Interviewer: The target is a SAM-dependent methyltransferase from Vulcanisaeta: MIRVGKELSNEVPKLYVIGLGPGDPGLITVMGAEVLRKVKLVFIPYSTSSNRSLAYTIVSKYIGPDTQVVFLGFPMVKEPSKEVLMGGNARAICDGLRRYGSAAFVVLGDSSLYSTFYRIKPFIDCDYEP

The starting nanobody, numbered sequentially along its chain, is: EVQLVESGGGVVQPGGSLRLSCAASGSVSGILAMAWYRQAPGKQRELVALISDEGDIYSADSVKGRFTISRVNAKDTVYLQMNSLRPEDTALYYCYMRLPRGPIYTGYWGQGTLVTVSS

Computed backbone of the complex, before any changes:
């Protein structure tokens, strides 16, 4: 059995969870801004077209123009089967981490940062470093 | 493939105005955002202004109050109105659109239109 890790990556992929502040542009942390400038892939959870647009507009100030963006549908409480959606979202995260080695998961509002990520965390079954 | 075509560049005196326009070839769907970037000689390309599909706008601090980005909802067209132009605004201006490519949104570039501000 040959296990040769070459150009893909020998390191565990990193998934950075970054808050975009409580809706004010420019309230992102210095460290969050630095990560956004370096990653090649950004995941943006959303529930409406308005919060998708706002999150992207804030993110656009910091990411490179060649950085790939993936939106992940995070349904409201009244959505029917959130488990199915989280499975697909988790697969997208794992595929992106495998392809790019690192990515950012960005959330509007610091108070919801970890609750949003905690909704999908149980469905992520690939190895990654938070 | 989507092609972005810019127009409106030229030579203008300091304090003057220009209006850049950019249209996507054919009919495109799912445009997330339209933007203008610029690159001056010896500098990195920088985001000048961006307008999202919901109308959210970003403008760089260096151009706030002088440049206005807008779009025509019925067309895949974005404009940049540039007023009170300065020699520092001399650059190649690029149209940029963020479009879906499967599940991923990626950027598409125009070829650029030159703006020269000189006396």
């Amino acid at each position: 059995m040959i296990r040769v890790g070459k150009e893909l990556s020998n390191e565990v992929p990193k998934l950075y969870v970054i808050g975009l502040g409580p809706g004010d542009p420019g309230l992102i942390t210095v460290m969050g801004a630095e990560v956004l400038r370096k990653v090649k892939l950004v995941f943006i959870p959303y529930s409406t077209s308005s919060n998708r647009s706002l999150a992207y507009t804030i993110v656009s100030k910091y990411i490179g123009p060649d950085t790939q963006v993936v939106f992940l549908g995070f349904p409201m409480v009244k959505e029917p089967s959130k488990e199915v959606l989280m499975g697909g979202n988790a697969r997208a995260i794992c595929d992106g981490l495998r392809r790019y080695g690192s990515a950012a998961f960005v959330v509007l509002g610091d108070s919801s940062l970890y609750s949003t990520f905690y909704r999908i965390k149980p469905f992520i079954d690939c190895d990654y470093e938070p | 493939e989507v092609q972005l075509v810019e127009s409106g560049g030229g030579v203008v005196q300091p304090g003057g105005s220009l209006r850049l326009s950019c249209a996507a070839s054919g009919s495109v769907s799912g445009i997330l955002a339209m933007a203008w970037y610029r690159q001056a000689p010896g500098k990195q390309r920088e985001l000048v202004a961006l307008i999202s599909d919901e109308g959210d706008i970003y403008s760089a601090d260096s151009v706030k109050g002088r440049f206005t980005i807008s779009r025509v909802n019925a067309k895949d067209t974005v404009y940049l109105q540039m007023n009170s132009l300065r020699p520092e605004d001399t650059a190649l201006y690029y149209c940029y659109m963020r479009l879906p490519r499967g599940p991923i949104y990626t950027g598409y570039w125009g070829q650029g239109t030159l703006v020269t501000v000189s006396s």

Designer: No binder here has been made or assayed, and all structures and outcomes are computed.

Interviewer: The first step combines Y96M and P103I in CDR3. What do the old residues touch?

Designer: Y96 rests on target P65 and hydrogen-bonds to its backbone, while P103 grazes target V69 and V70. The calculation favors the pair, which becomes the parent sequence. M96 keeps only the packing, and I103 remains peripheral. Binder R98 gains contacts with target G64 and V69, so the benefit may lie in how neighboring residues settle.

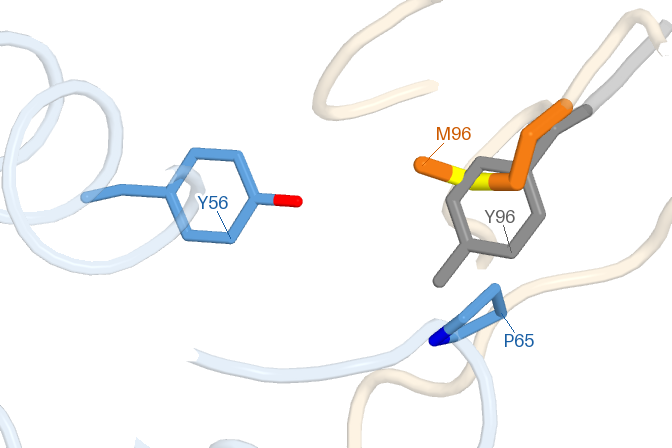
Y96M beside target Y56 and P65, with the old side chain gray, the new one orange and target residues blue. Dashes in these pictures mark polar contacts in a single prediction; the discussion ignores those that don't recur across predictions.

Interviewer: What about I104Q with Y105T?

Designer: In CDR3, I104 lies against target Q68 and V70; Y105 pairs backbones with target V69 and covers F71. This step is disfavored. The pairing survives, but Q104 loses target Q68, and binder Y37 and M96 leave target P65. Polar replacements probably suit this largely hydrophobic strand less well.

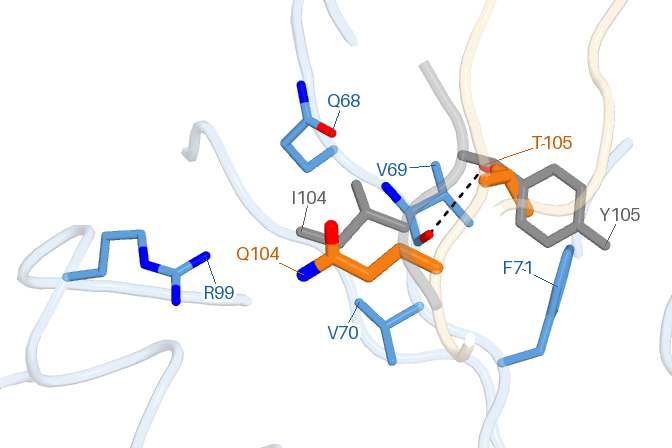
Y105T and I104Q with target Q68, V69, V70 and F71.

Interviewer: And Y105M with T106H?

Designer: Y105 again sits at target V69 and F71, and T106 hydrogen-bonds to target Q68. The calculation disfavors the variant. M105 holds both partners, but H106 finds no stable contact. Losing threonine's bond may matter, though the substitutions aren't separated.

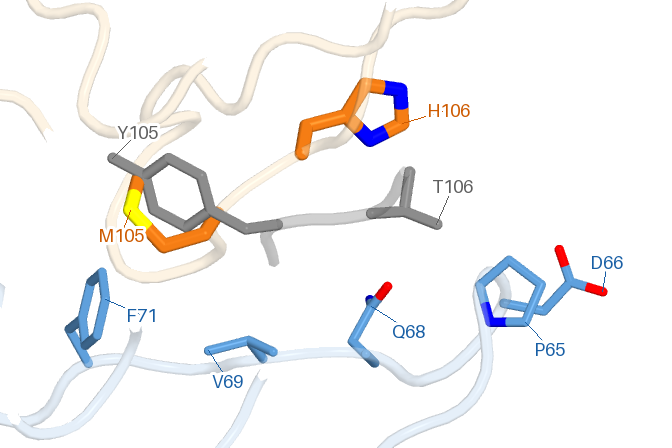
Y105M and T106H near target Q68, V69 and F71.

Interviewer: How does S52V with G107R fare?

Designer: S52, in CDR2, hydrogen-bonds to target S53, and G107, in CDR3, makes a backbone bond with target P65. The pair is strongly disfavored, with no reliable placement of the binder. Valine cannot make serine's bond and arginine may crowd the target loop, but both explanations are tentative.

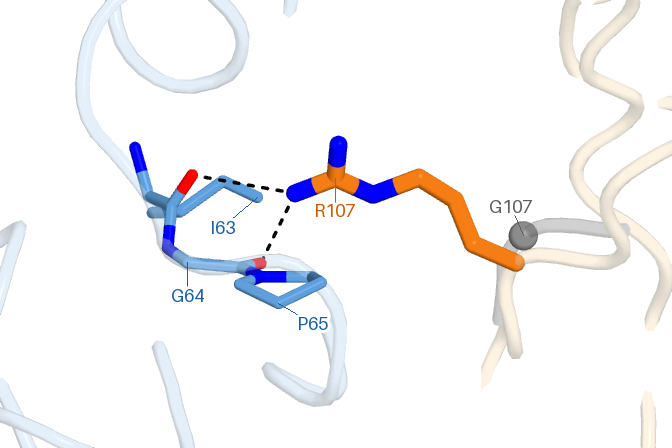
G107R near target I63, G64 and P65.

Interviewer: What happens with R98E and I103P?

Designer: R98, in CDR3, hydrogen-bonds to target Y56 and the backbones of G64, P65 and T67, and also lies against Y56, P65 and V69. I103 only brushes target V69 and V70. The calculation heavily disfavors this step, and the docking is uncertain. Arginine donates hydrogen bonds to backbone carbonyls, which glutamate would probably repel.

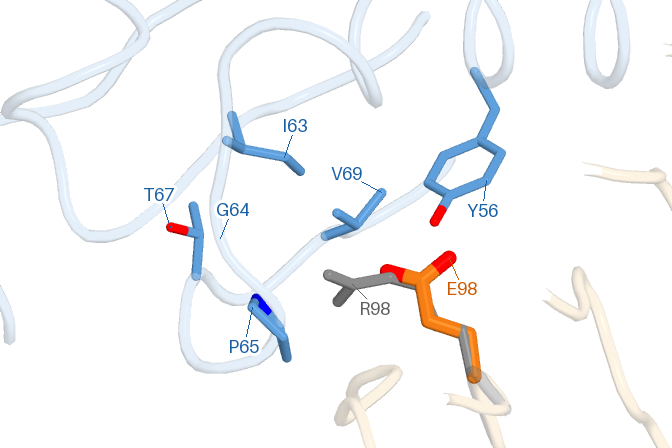
R98E laid onto the parent's pose, with target Y56, G64, P65, T67 and V69.

Interviewer: Next come L32F and S52G.

Designer: L32, in CDR1, touches target Y56 and F71, and S52 bonds to target S53. The calculation is indifferent, so the parent sequence stays. F32 keeps both aromatic partners and adds target R52, while G52 loses steady contact. A gain and a loss may be cancelling.

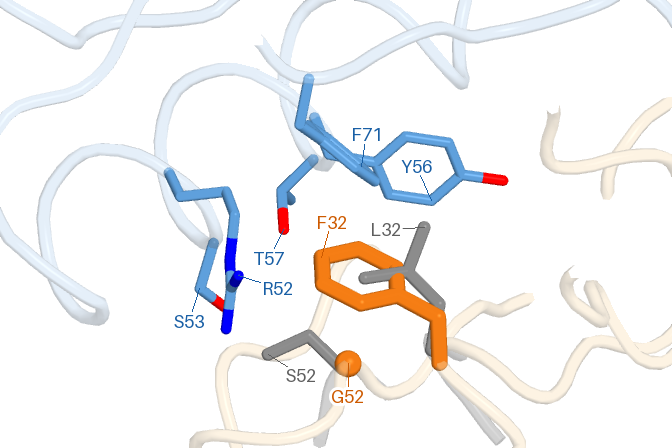
L32F and S52G with target R52, S53, Y56 and F71.

Interviewer: What of R98T with Y105D?

Designer: R98 bridges target Y56 and the loop around P65, and Y105 covers target F71. Together the substitutions are strongly disfavored, leaving no dependable pose. Threonine is probably too short to bridge, and aspartate would bring charge to a hydrophobic patch.

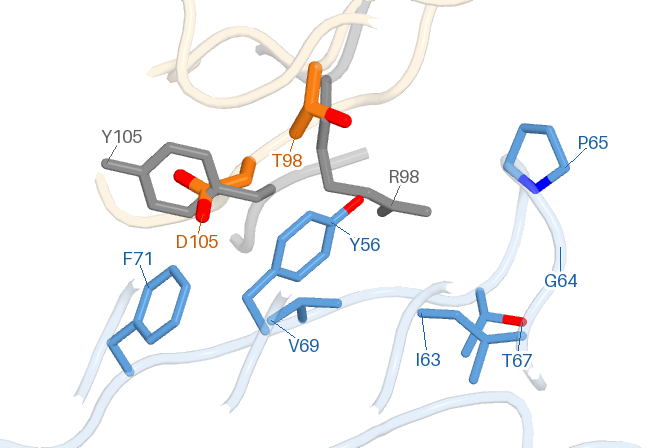
R98T and Y105D laid onto the parent's pose, with target Y56, P65, V69 and F71.

Interviewer: And E54P with G107E?

Designer: E54, in CDR2, hydrogen-bonds to target S49 and leans on S53; G107 bonds to the backbone of target P65. The calculation disfavors this by a wide margin and cannot place the binder confidently. Proline removes a polar partner and constrains the loop, while glutamate adds bulk at a close approach. Either could be responsible.

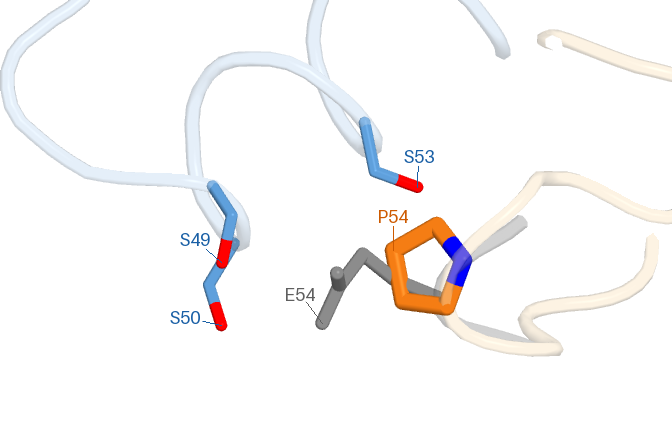
E54P laid onto the parent's pose, near target S49, S50 and S53.

Interviewer: Suppose S52G comes with Y58P.

Designer: S52 bonds to target S53, and Y58, also in CDR2, rests on target K61. That combination is disfavored. Neither replacement holds a contact, and binder D53 loses its salt bridge to target R52. Since S52G is tolerated alongside L32F, I suspect proline disturbs CDR2, although F32's absence could also matter.

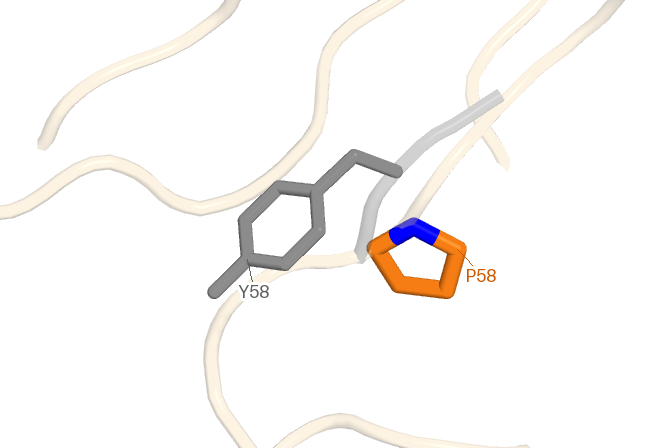
Y58P with the old binder laid onto the new pose, where no target residue is close enough to draw.

Interviewer: How about S52H and I103V?

Designer: S52 has its bond to target S53, and I103 skims target V69 and V70. The result is strongly disfavored by the calculation. H52 keeps the bond and adds packing on target S53 and Y56, while V103 stays marginal. Binder D53 loses its salt bridge, but the contacts don't clearly explain so large a drop.

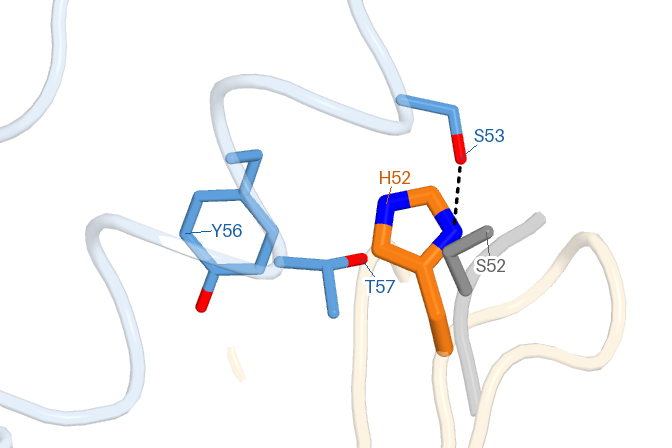
S52H with target S53, Y56 and T57.

Interviewer: What do D56R and R98N do?

Designer: Binder D56, in CDR2, hydrogen-bonds to target S53, while R98 spans target Y56 and the P65 loop. This step is heavily disfavored. R56 shifts its bond to target S50, and N98 retains only target Y56. Binder Y37 and M96 also leave target P65, suggesting that the shorter residue at 98 lets that loop go.

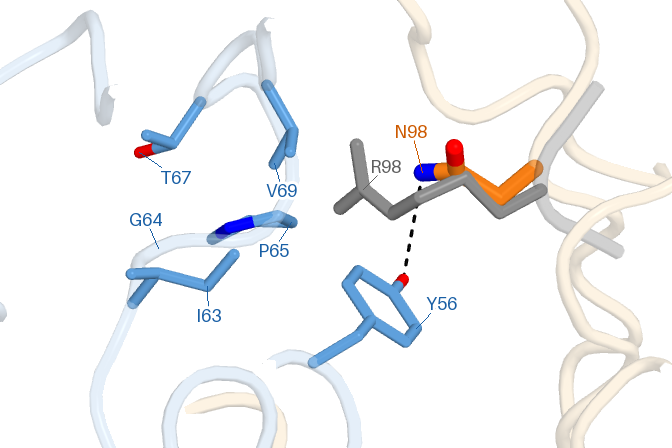
R98N with target Y56, G64, P65 and T67.

Interviewer: And Y58L with R98Y?

Designer: Y58 lies on target K61, and R98 bonds to target Y56 and the loop backbone. The calculation strongly disfavors the pair and yields no trustworthy pose. Tyrosine is large, but its single hydroxyl is unlikely to replace arginine's spread of donors. Leucine's share is unknown.

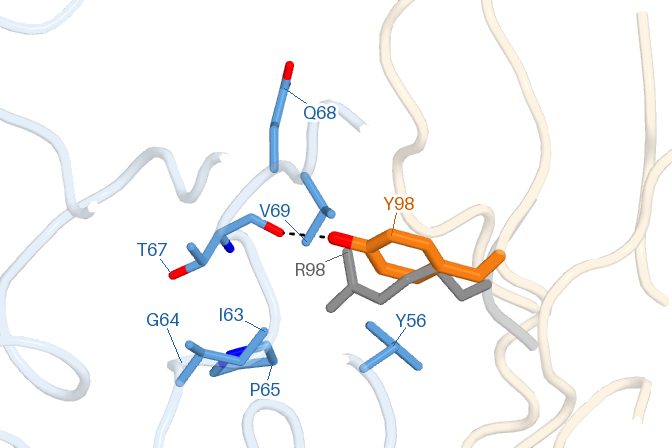
R98Y with target Y56, G64, P65, T67 and V69.

Interviewer: What about A33G with Y58W?

Designer: A33, in CDR1, sits against target Y56, and Y58 against target K61. These substitutions are disfavored. W58 still reaches that lysine, but G33 scarcely meets target Y56, and binder L50 loses it too. Thinner packing around that ring is a plausible cause.

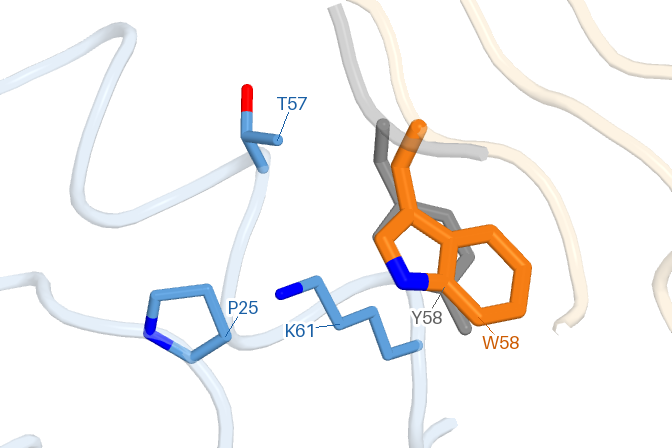
Y58W with target P25, T57 and K61.

Interviewer: How does R98S with I103P compare?

Designer: R98 ties target Y56 to the P65 loop, and I103 lies at the edge of target V69 and V70. The calculation disfavors the variant. S98 keeps target Y56 but loses the loop, and P103 makes only glancing contacts. The drop is smaller than for R98E with the same proline, suggesting that a small neutral residue is less disruptive here than an acid.

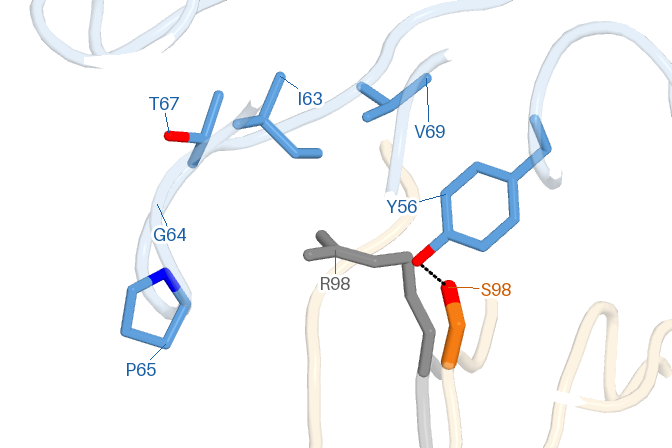
R98S with target Y56, G64, P65 and T67.

Interviewer: Now A33V and D56N?

Designer: A33 touches target Y56, and binder D56 bonds to target S53. The pair is sharply disfavored. Both contacts persist, and N56 adds target T57, yet binder Y37, L47 and L50 lose their packing on target P65, S60 and Y56, respectively. Valine's branching may push the surfaces apart, though the lost charge could contribute.

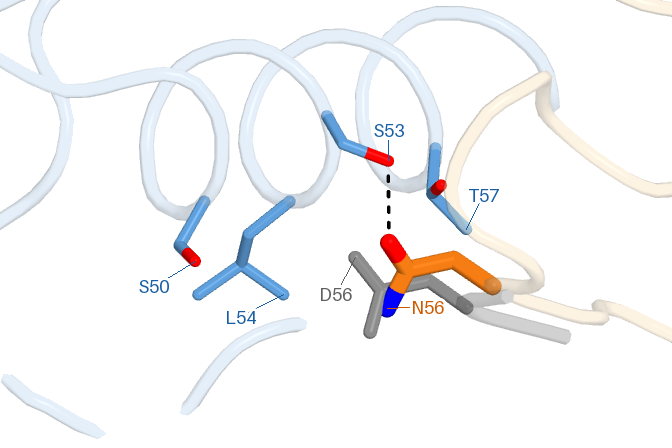
D56N with target S50, S53, L54 and T57.

Interviewer: What happens when L32F joins S52H?

Designer: L32 contacts target Y56 and F71, and S52 bonds to target S53. This step is favored by the calculation and becomes the parent sequence. F32 adds target R52. H52 packs against target S53 and Y56 and hydrogen-bonds to T57 and the S53 backbone, although binder D53 loses its salt bridge. With F32 present, histidine does better than glycine, probably by engaging more of the helix. Yet it fares badly alongside L32 and V103, so its value appears to depend on context.

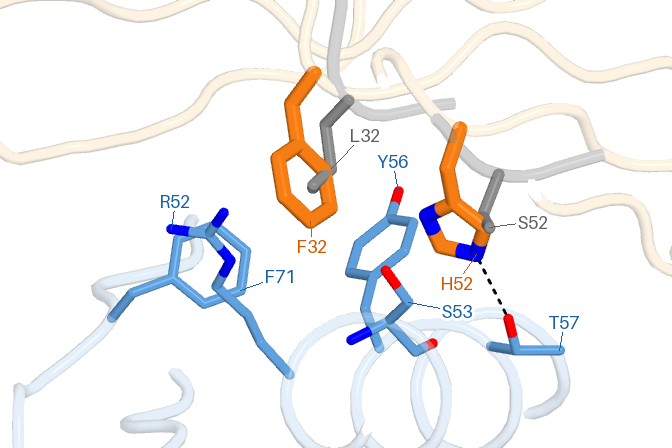
L32F and S52H with target R52, S53, Y56, T57 and F71.

Interviewer: And A33S with G107A?

Designer: A33 rests on target Y56, while G107 now only grazes target P65. The calculation finds little difference, and the parent sequence is retained. S33 adds a hydrogen bond to target Y56, A107 stays peripheral, and binder H52 loses its bond to the target S53 backbone. Small side chains seem to fit, with one bond perhaps offsetting the other.

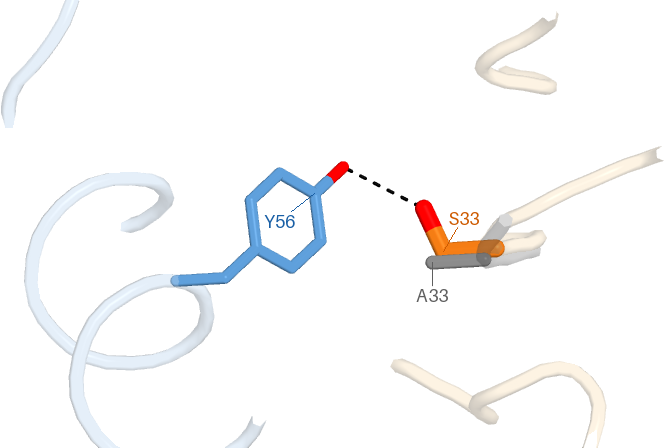
A33S beside target Y56.

Interviewer: What about F32L with Y105D?

Designer: F32 spans target R52, Y56 and F71; Y105 packs against target V69 and F71 and pairs with the V69 backbone. The calculation strongly disfavors this step. L32 keeps only target F71, and D105 retains the pairing and target F71 but loses packing on V69. Binder D53's salt bridge returns without rescuing the design. Removing both rings probably leaves the hydrophobic patch poorly covered.

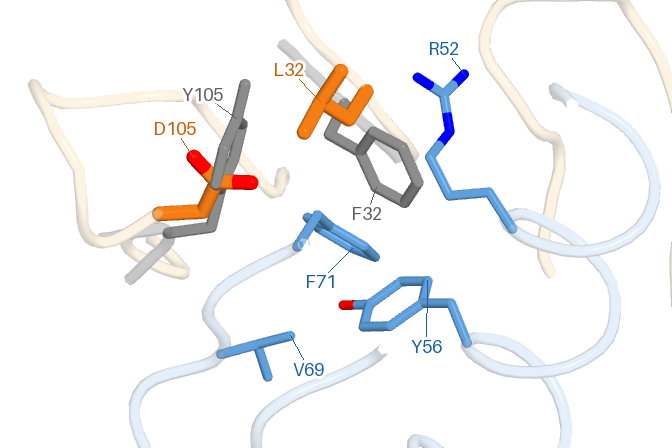
Y105D and F32L with target R52, Y56, V69 and F71.

Interviewer: Which design is best overall?

Designer: The one carrying L32F, S52H, Y96M and P103I, which is favored over the start and has a confidently predicted interface: EVQLVESGGGVVQPGGSLRLSCAASGSVSGIFAMAWYRQAPGKQRELVALIHDEGDIYSADSVKGRFTISRVNAKDTVYLQMNSLRPEDTALYYCMMRLPRGIIYTGYWGQGTLVTVSS

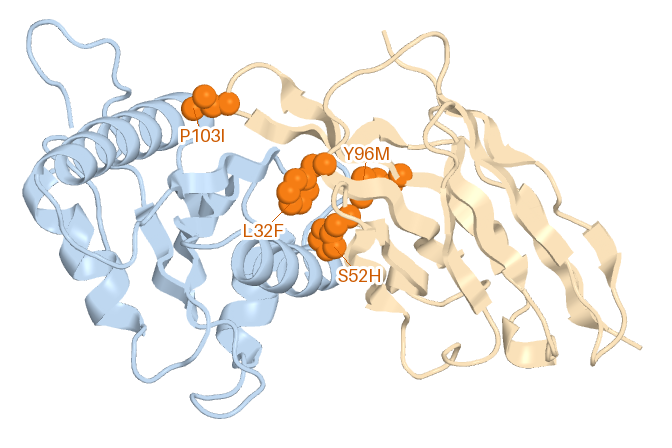
The final complex, with the target pale blue, the binder pale orange and the changed side chains as orange spheres.

Interviewer: So what does this target want from a binder?

Designer: The predictions favor surrounding target Y56 with binder F32 and H52 together, L50, and a small residue at 33, alanine or serine. They favor arginine at binder 98, linking that tyrosine to the target backbone at T67; every variant replacing it does worse.

Along the target strand from Q68 to F71, they favor a hydrophobic residue at binder 104, an aromatic at 105 with its backbone paired to target V69, and threonine at 106 bonding to target Q68. Binder E54 supplies a hydrogen bond to target S49, Y58 rests on the target helix, and framework Y37, L47 and W109 engage target S60, K61 and P65.

The predictions argue against acids at binder 98 or 105, proline at 54 or 58, glycine or valine at 33, and large charged residues at 107. Because the substitutions come in pairs, each single-position preference remains an inference.